# Mutating an antibody Fv against an acetyltransferase domain protein

The target was an acetyltransferase domain-containing protein, possibly a single domain of it: MKIIDASLVEIIDRCRELIDSAMSEAGLPNRRAVPDRSIYRILSEGTDSFGLIVEDQGKPIGFASVFVFTHQHSGETFAQNDAIYLAPEYRNTSIGGRLAVLAERKAIEAGAKFFLWDVPEDSPLAKALKKRVQGRKHLLFFKEL

The starting binder was an antibody Fv: VH: QVQLVQSGAEVKKPGSSVKVSCKASGGSSDVTIFSWVRQAPGQGLEWMGWIILRNGKTNYAQKFQGRVIITADESSNTAYMELNSLKSEDTAVYYCAKFELGLRRRFIGFVIVAEFIWGQGTMVTVSS VL: DIVLTQTPLSLPVSLGDQASISCRSSQSVGGDYWFLRFHWYLQKPGQSPKLLIYKFSRRASGVPDRFSGSGSGTDFTLKISRVEAEDLGVYFCSQPTDLLQETFGAGTKLELK

Co-folded model of the target and the binder:
């Protein structure tokens, strides 16, 4: 298994089935995400936002898209995962942790001073981050009204 | 309140060049693209090209490739369009337009703010 | 290369009439995963173009609800339910690419009588 650099648009084009699976898993099926390919293309051309694809023998099995942006309150450069997904059959491997480490490394190369991880609390990545993050943790509660 | 102010009208001789400026007041975003569009008298709109303010990347319409040069100065929030080897058919109003895209972090995902704004136009007359 | 064909090129109306302007694209604007990028502009005499409709059907800020856009695939329509004097001018359709390369229709002049 290996992790390769990818554009945000390349993720949309190569990882369509994985994106559909991720949206199904998220539990909000009534609002199907329709990726705006033009916005992702503009972000890829005009910012340091980036993507990563996890391959197993050339087949996409996971991906990460990372936005690099200027935080409106501080003026500092931040990175945050736009999406991160790994096919379920690969979640008991080290590849998910390797993907997260590489995403942070590329964010540093893009000039980010902070990385904000937004992942489901019960995910394997959340468990790994709880053990290794020395920064601040914030709770987000989603309440449907 | 973002405004685009273009440089004043110009009269040019065939074979010369013109450089039109477009200064934005206000606005801050993750991506800013300045586009140039012209309109010959009594004619429709014709896209010439654009520039991404922050990194200087350009894209030109095929018709103008080799004759148009679009530049930008991020520090002054200004874009420029230079058209070379002018002919009488280059007589037109030249508009700049600005596309801005901003990413704002929210609790769930990002908000994408997009905006299009047009300048007042610059009349360029090419006559001998 | 995208070609936009507007019809009609001239549309004489009386105030209060309904008006309908069509634009046909030589290329489809995409499917479920694509951002629909089809816009309508109004240019009044002596003014720069003003965005009316973006994403084929969404009204820009300050645009009255008598304007509506519709369409899919290659065929798009702008409708004005009750023409007012301030609506007179030339209407342009536009189809930008993924990287905002623009193509414009030839325009439709909405004029009295």
């Amino acid at each position: 298994m290996k992790i390769i650099d990818a554009s945000l648009v390349e993720i949309i084009d190569r990882c369509r089935e994985l994106i559909d699976s991720a949206m199904s898993e998220a539990g909000l099926p009534n609002r199907r995400a329709v990726p705006d390919r033009s916005i992702y293309r503009i972000l890829s051309e005009g910012t340091d936002s980036f993507g990563l694809i996890v391959e197993d023998q050339g087949k996409p099995i996971g991906f990460a898209s990372v936005f690099v942006f200027t935080h409106q309150h501080s003026g500092e450069t931040f990175a945050q995962n736009d999406a991160i997904y790994l096919a379920p059959e690969y979640r008991n491997t080290s590849i998910g942790g390797r993907l997260a480490v590489l995403a942070e490394r590329k964010a540093i190369e893009a000039g980010a001073k902070f990385f904000l991880w937004d992942v489901p609390e019960d995910s394997p990545l959340a468990k790994a981050l709880k053990k290794r993050v020395q920064g601040r943790k914030h709770l987000l509660f989603f309440k449907e009204l | 309140q973002v405004q685009l102010v273009q440089s004043g009208a110009e009269v040019k001789k065939p074979g010369s060049s013109v450089k039109v400026s477009c200064k934005a007041s206000g606005g801050s975003s993750d991506v800013t693209i300045f586009s140039w569009v012209r309109q010959a008298p009594g004619q429709g709109l014709e896209w010439m090209g654009w520039i991404i303010l922050r990194n200087g990347k350009t894209n030109y319409a095929q018709k103008f490739q080799g004759r148009v040069i679009i530049t930008a100065d991020e520090s002054s929030n200004t874009a420029y369009m230079e058209l070379n080897s002018l002919k009488s058919e280059d007589t037109a109003v030249y508009y700049c337009a600005k596309f801005e895209l901003g990413l704002r972090r929210r609790f769930i995902g990002f908000v994408i703010v997009a905006e299009f704004i047009w300048g007042q136009g610059t009349m360029v007359t090419v006559s001998s | 290369d995208i070609v936009l064909t507007q019809t009609p090129l001239s549309l004489p109306v009386s105030l209060g009439d309904q008006a309908s302007i069509s634009c046909r694209s030589s290329q489809s604007v995409g499917g479920d995963y694509w951002f629909l990028r089809f816009h309508w502009y109004l240019q009044k005499p002596g003014q720069s173009p003003k965005l009316l409709i973006y994403k084929f059907s969404r009204r820009a800020s300050g645009v009255p609800d008598r304007f509506s856009g519709s369409g899919s695939g290659t065929d798009f329509t702008l409708k004005i339910s009750r023409v007012e004097a301030e609506d007179l001018g030339v209407y342009f359709c536009s189809q930008p690419t993924d990287l905002l390369q623009e193509t414009f229709g030839a325009g439709t002049k909405l004029e009295l009588k």

On the target, the site included a helix bearing R37, S38, I39, R41, I42, L43, E45 and G46, and strands bearing F67, F69, Q80 and L116. Heavy CDR-H3 reached across both, while the light chain met the helix and the loop preceding it. Binder residues are labeled heavy or light and numbered sequentially along each chain.

All structures were computer models, and all binding outcomes were predicted from them rather than measured. Each step mutated the best design so far, the incumbent, and was compared with it.

Step 1. With light Y33D + F35A + D98Q, the binder was predicted to bind worse. Light Y33 had rested against target R16, V34 and P35 and hydrogen-bonded to target D20, and light D98 had formed a salt bridge with target R37. Light F35 had no stable contact. Losing a ring and an ion pair plausibly hurt, but the variant could not be placed reliably. The starting design remained the incumbent.

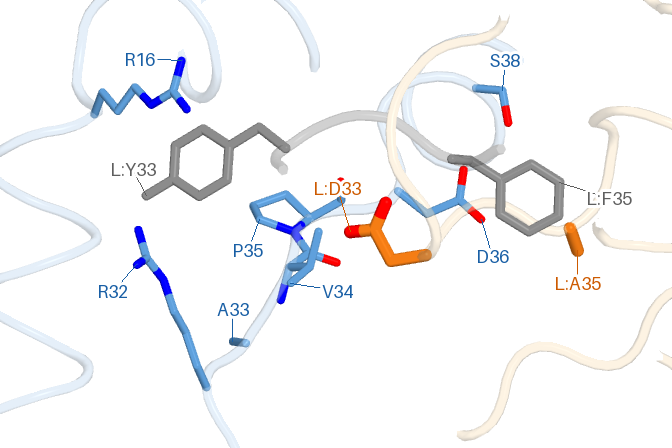
Light Y33D and F35A, with the variant laid onto the earlier pose near target R16, V34 and P35; old side chains are gray, new ones orange and target residues blue. Throughout, dashed lines are the polar contacts of just the one model drawn; the discussion ignores those that don't recur across predictions.

Step 2. Here heavy F99Y + heavy A114E + light R37Y raised predicted binding. Heavy Y99 kept the contact with target I42, and heavy E114 reached target I39, which alanine had not. Light Y37 lay against target S38, as arginine had, but removed a positive charge from the vicinity of target R37 and R41. Light K55 also gained a salt bridge with target D36. Individual contributions were unresolved, and all three mutations were carried forward.

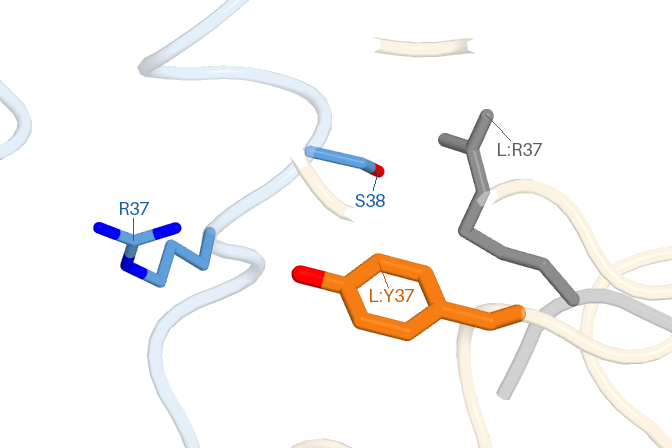
Light R37Y beside target R37 and S38.

Step 3. Light Y37N + D98E + L99Y: predicted binding deteriorated versus the incumbent. Light N37 replaced ring packing with a hydrogen bond to target S38. Light E98 extended the salt bridging from target R37 to R41, and light Y99 engaged target R41 more fully than leucine had. These contacts looked favorable and did not explain the result, although the pose also shifted. The variant was dropped.

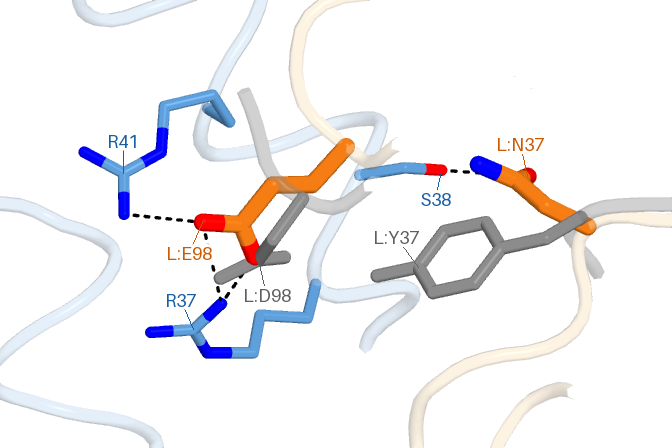
Light D98E and Y37N with target R37, S38 and R41.

Step 4. The heavy I52M mutation seemed to help in the model. Both side chains lay against target E45 and G46. Glycine leaves the helix surface exposed, and flexible, unbranched methionine may have fitted it more closely. Elsewhere, the heavy G109 backbone gained a hydrogen bond to target D118, and light L99 reached target I42. The variant became the incumbent.

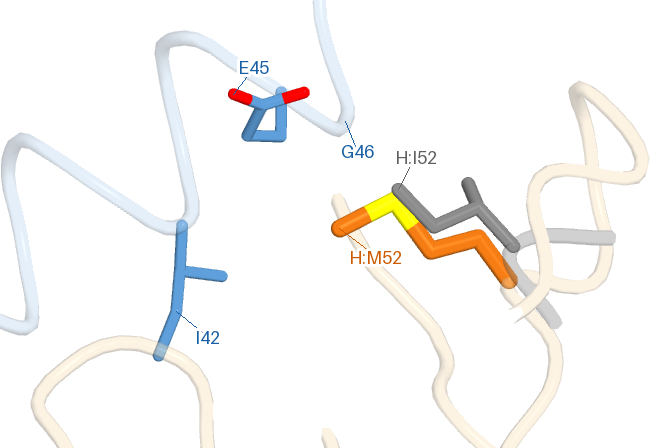
Heavy I52M with target I42, E45 and G46.

Step 5. With heavy S29A + heavy F110V + light L99Y, the binder was predicted to bind better. Heavy position 29 had no stable contact before or after. Heavy V110 retained phenylalanine's contacts with target F67, F69 and Q80, so that patch did not appear to need a ring. Light Y99 stayed against target R41 and E45 but left I42. Heavy L103 and I108 gained contacts with target F69 and L140, respectively, while heavy R105 and G109 lost hydrogen bonds. All three mutations were kept, including light L99Y, which had been discarded with different partners in step 3.

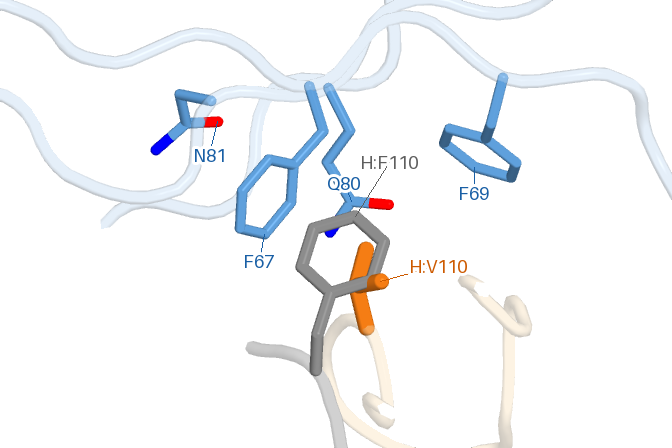
Heavy F110V with target F67, F69 and Q80.

Step 6. Here heavy E114L sharply lowered predicted binding. Glutamate had touched target I39 while sitting close to the like-charged target D36. Leucine removed that apparent repulsion but made no stable contact, and light W34 and F35 lost their packing against target V34 and R37. The glutamate may have supported the surrounding loops in a way its direct contacts did not reveal. The incumbent stood.

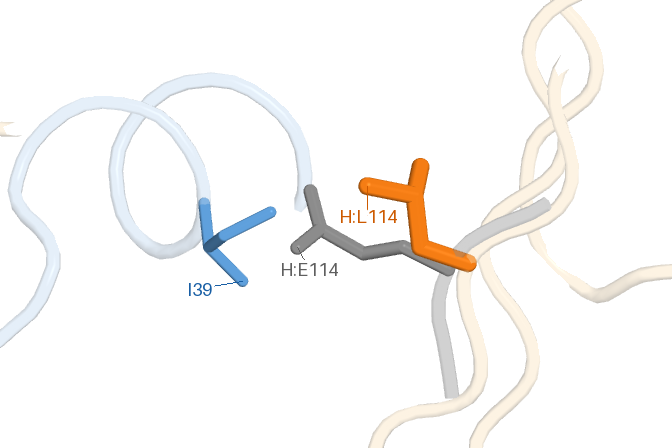
Heavy E114L near target I39.

Step 7. Heavy R105L + G109R: predicted binding improved over the incumbent. Heavy R105 had contacted only target F69. Leucine nestled among target F69, H71, F78 and L116, a largely nonpolar cluster suited to an uncharged side chain, and its backbone hydrogen-bonded to target Q72. Heavy G109 had only grazed target Q80 and D118, whereas arginine formed a salt bridge with D118 and lay along target L140. The backbones of heavy I108 and V110 also gained hydrogen bonds to target Q80. Both mutations were kept, though neither was tested alone.

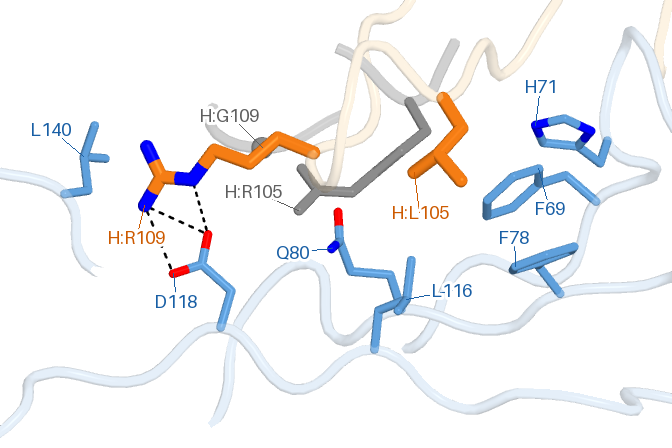
Heavy R105L and G109R with target F69, H71, F78, L116, D118 and L140.

Step 8. The heavy I108G + light D32S change seemed to hurt badly in the model. Heavy G108 preserved the backbone hydrogen bond to target Q80 but lost isoleucine's contact with target H138, and may have loosened the loop. Light D32 had formed salt bridges with target R16 and R32, whereas neutral serine only brushed target V34. Either loss could have driven the decline, and the variant was dropped.

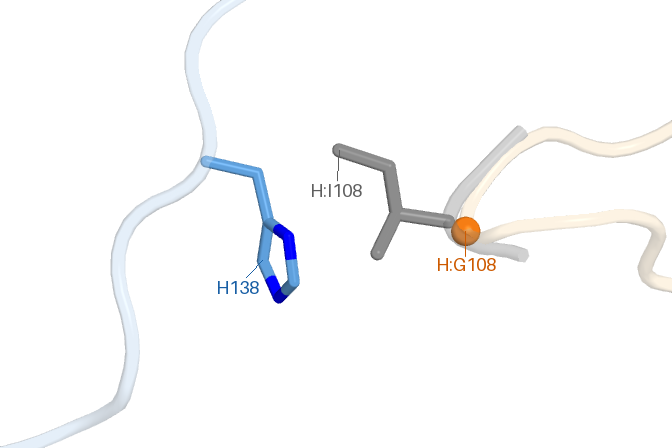
Heavy I108G near target H138.

Step 9. With heavy V31Y + heavy M52N + light D98S, the binder was predicted to bind far worse. Heavy V31 had covered target I42 and G46, and heavy M52 had covered target E45 and G46. Light D98 had paired with target R37 and R41. The mutations added bulk and polarity against the helix and removed a complementary charge. No dependable pose emerged to separate these effects, and the incumbent was retained.

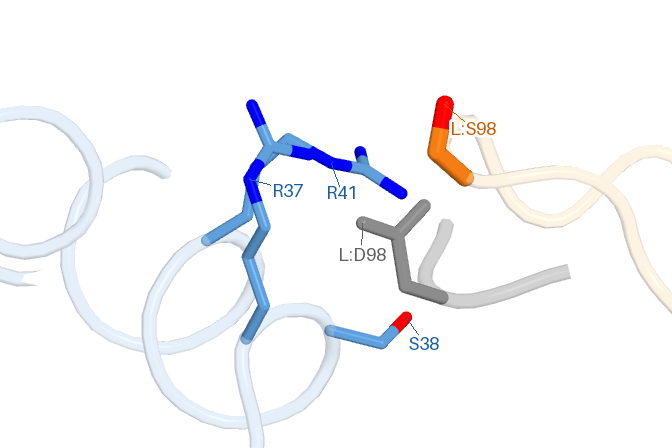
Light D98S with target R37, S38 and R41.

Step 10. Here heavy M52S + heavy V110S + light G31I greatly lowered predicted binding. Serines replaced the nonpolar side chains that had met target E45 and G46 on the helix and F67 and F69 on the strands, probably leaving both surfaces poorly covered. Light G31 had been only marginally in contact with target V34, and isoleucine may have strained its loop. The pose was too uncertain to check either idea, and nothing was carried forward.

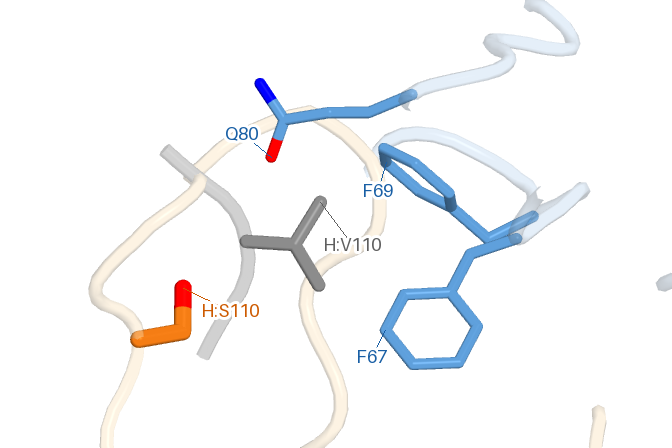
Heavy V110S, with the variant laid onto the earlier pose beside target F67, F69 and Q80.

Step 11. Light Y99A: predicted binding deteriorated versus the incumbent. Tyrosine had lain against target R41 and E45 and hydrogen-bonded to E45, while alanine made no stable contact. Light Y37 also lost its hydrogen bond to the backbone of target R37. This single mutation suggested that the position needed enough length to reach the helix. Tyrosine was retained.

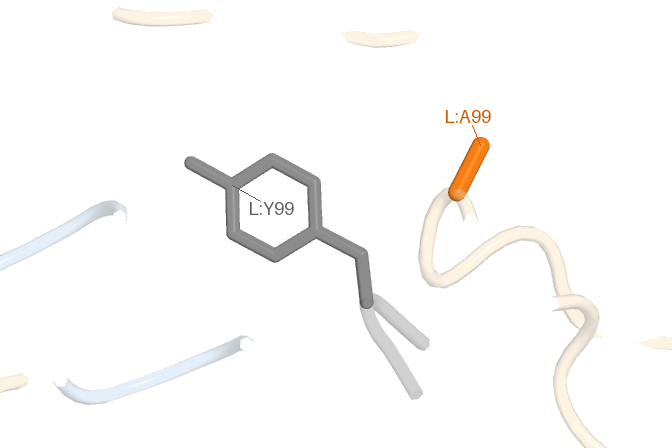
Light Y99A, with the old binder laid onto the new pose and no target residue close enough to be drawn.

Step 12. The light Y33W + F35G + L100Y change seemed to hurt in the model. Light W33 kept tyrosine's contacts with target I12, R16 and P35 and added I19, and light Y100 touched target I42 as leucine had. Light G35, however, lost phenylalanine's contact with target R37, and light D32 no longer lay against target R16. Removing the ring may have unsettled the light-chain loop enough to outweigh the added contact. The variant was dropped.

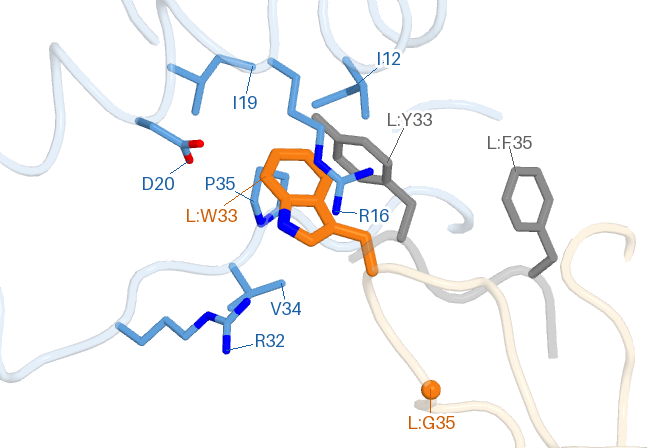
Light Y33W and F35G with target I12, R16, I19, V34 and P35.

Step 13. With heavy D30G + heavy L101D + light F35I, the binder was predicted to bind far worse. Heavy D30 had touched target F69 and hydrogen-bonded to the target T70 backbone, and light F35 had rested against target R37. Heavy L101 had sat among target I39, I42 and L43, where burying an aspartate would be costly. That was a plausible cause, but it was not isolated and the variant had no reliable pose. The incumbent stood.

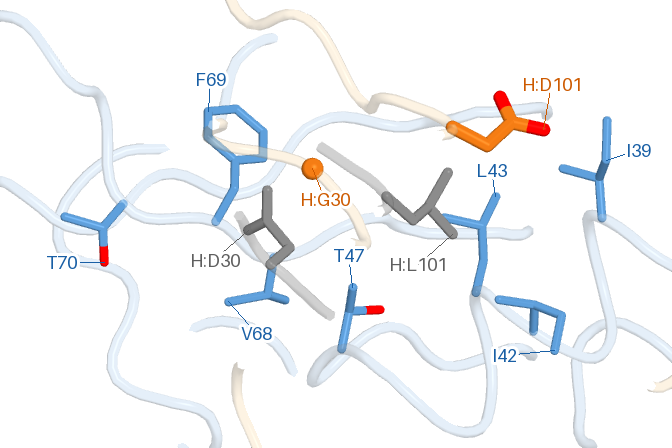
Heavy L101D and D30G with target I39, I42, L43, F69 and T70.

Step 14. Here heavy E114F sharply lowered predicted binding. Like leucine in step 6, phenylalanine lost the contact with target I39 and formed no stable replacement. Heavy Y99 also lost its contact with target I42. The two substitutions suggested that this position tolerated bulky nonpolar side chains poorly, although the contacts did not account for the size of the effect. Glutamate was retained.

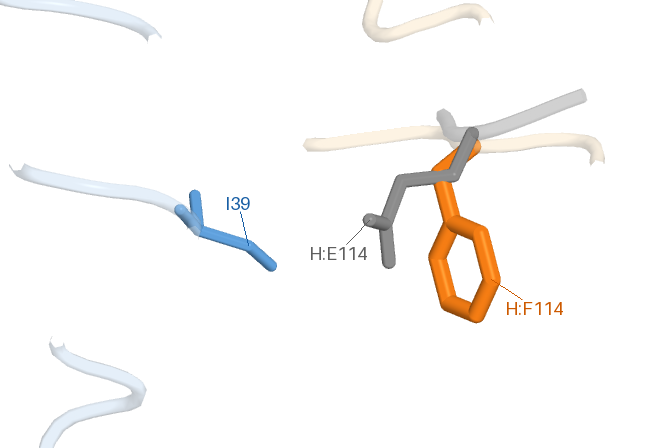
Heavy E114F near target I39.

Step 15. Heavy D30R + light G31W + light Y99L: predicted binding deteriorated steeply versus the incumbent. Heavy R30 lost aspartate's contacts with target F69 and T70, and light W31 found no stable partner despite its size. Light L99 touched target R41, I42 and E45 but could not supply tyrosine's hydrogen bond. The loss could not be assigned to any one mutation, and the variant was dropped.

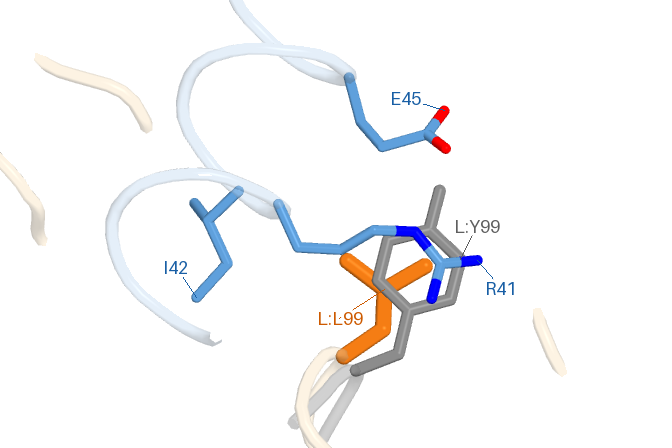
Light Y99L with target R41, I42 and E45.

The best design overall came from step 7. It carried heavy S29A + I52M + F99Y + R105L + G109R + F110V + A114E and light R37Y + L99Y. It was predicted to bind far better than the start, and its interface was modeled with confidence.

Its sequence was: VH: QVQLVQSGAEVKKPGSSVKVSCKASGGSADVTIFSWVRQAPGQGLEWMGWIMLRNGKTNYAQKFQGRVIITADESSNTAYMELNSLKSEDTAVYYCAKYELGLRLRFIRVVIVEEFIWGQGTMVTVSS VL: DIVLTQTPLSLPVSLGDQASISCRSSQSVGGDYWFLYFHWYLQKPGQSPKLLIYKFSRRASGVPDRFSGSGSGTDFTLKISRVEAEDLGVYFCSQPTDYLQETFGAGTKLELK

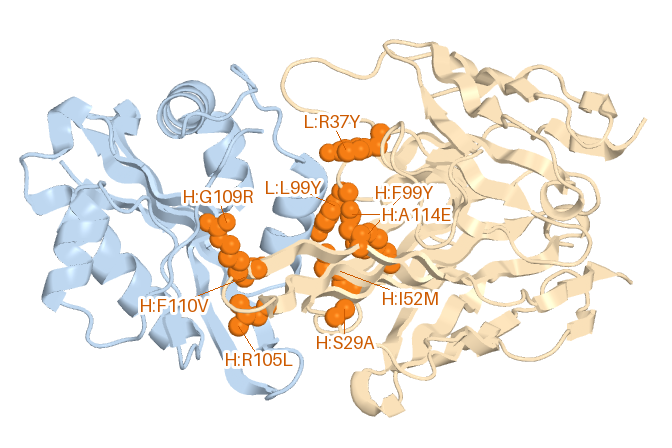
The final complex, with the target pale blue, the binder pale orange and side chains that differ from the start as orange spheres.

The predictions favored nonpolar coverage of two target surfaces. On the helix, heavy V31, M52, Y99 and L101 and light L100 covered target I39, I42, L43 and G46. On the strands, heavy L103, L105 and V110 covered target F67, F69, F78 and L116, supported by backbone hydrogen bonds to target Q72 and Q80.

Around these surfaces, the predictions favored complementary charges: light D32 and D98 facing target R16, R32, R37 and R41, light K55 and R58 facing target D36, heavy K57 facing target E45, and heavy R109 facing target D118. Tyrosines at light 37 and 99 combined packing with hydrogen bonds to the helix.

Single mutations gave the firmest guidance, favoring methionine over isoleucine at heavy 52, tyrosine over alanine at light 99, and glutamate over leucine or phenylalanine at heavy 114. Evidence from combined mutations was less certain. It argued against polar side chains at heavy 52, 101 and 110, removal of the acids at heavy 30 and light 32 and 98, loss of the ring at light 35, and bulk at light 31.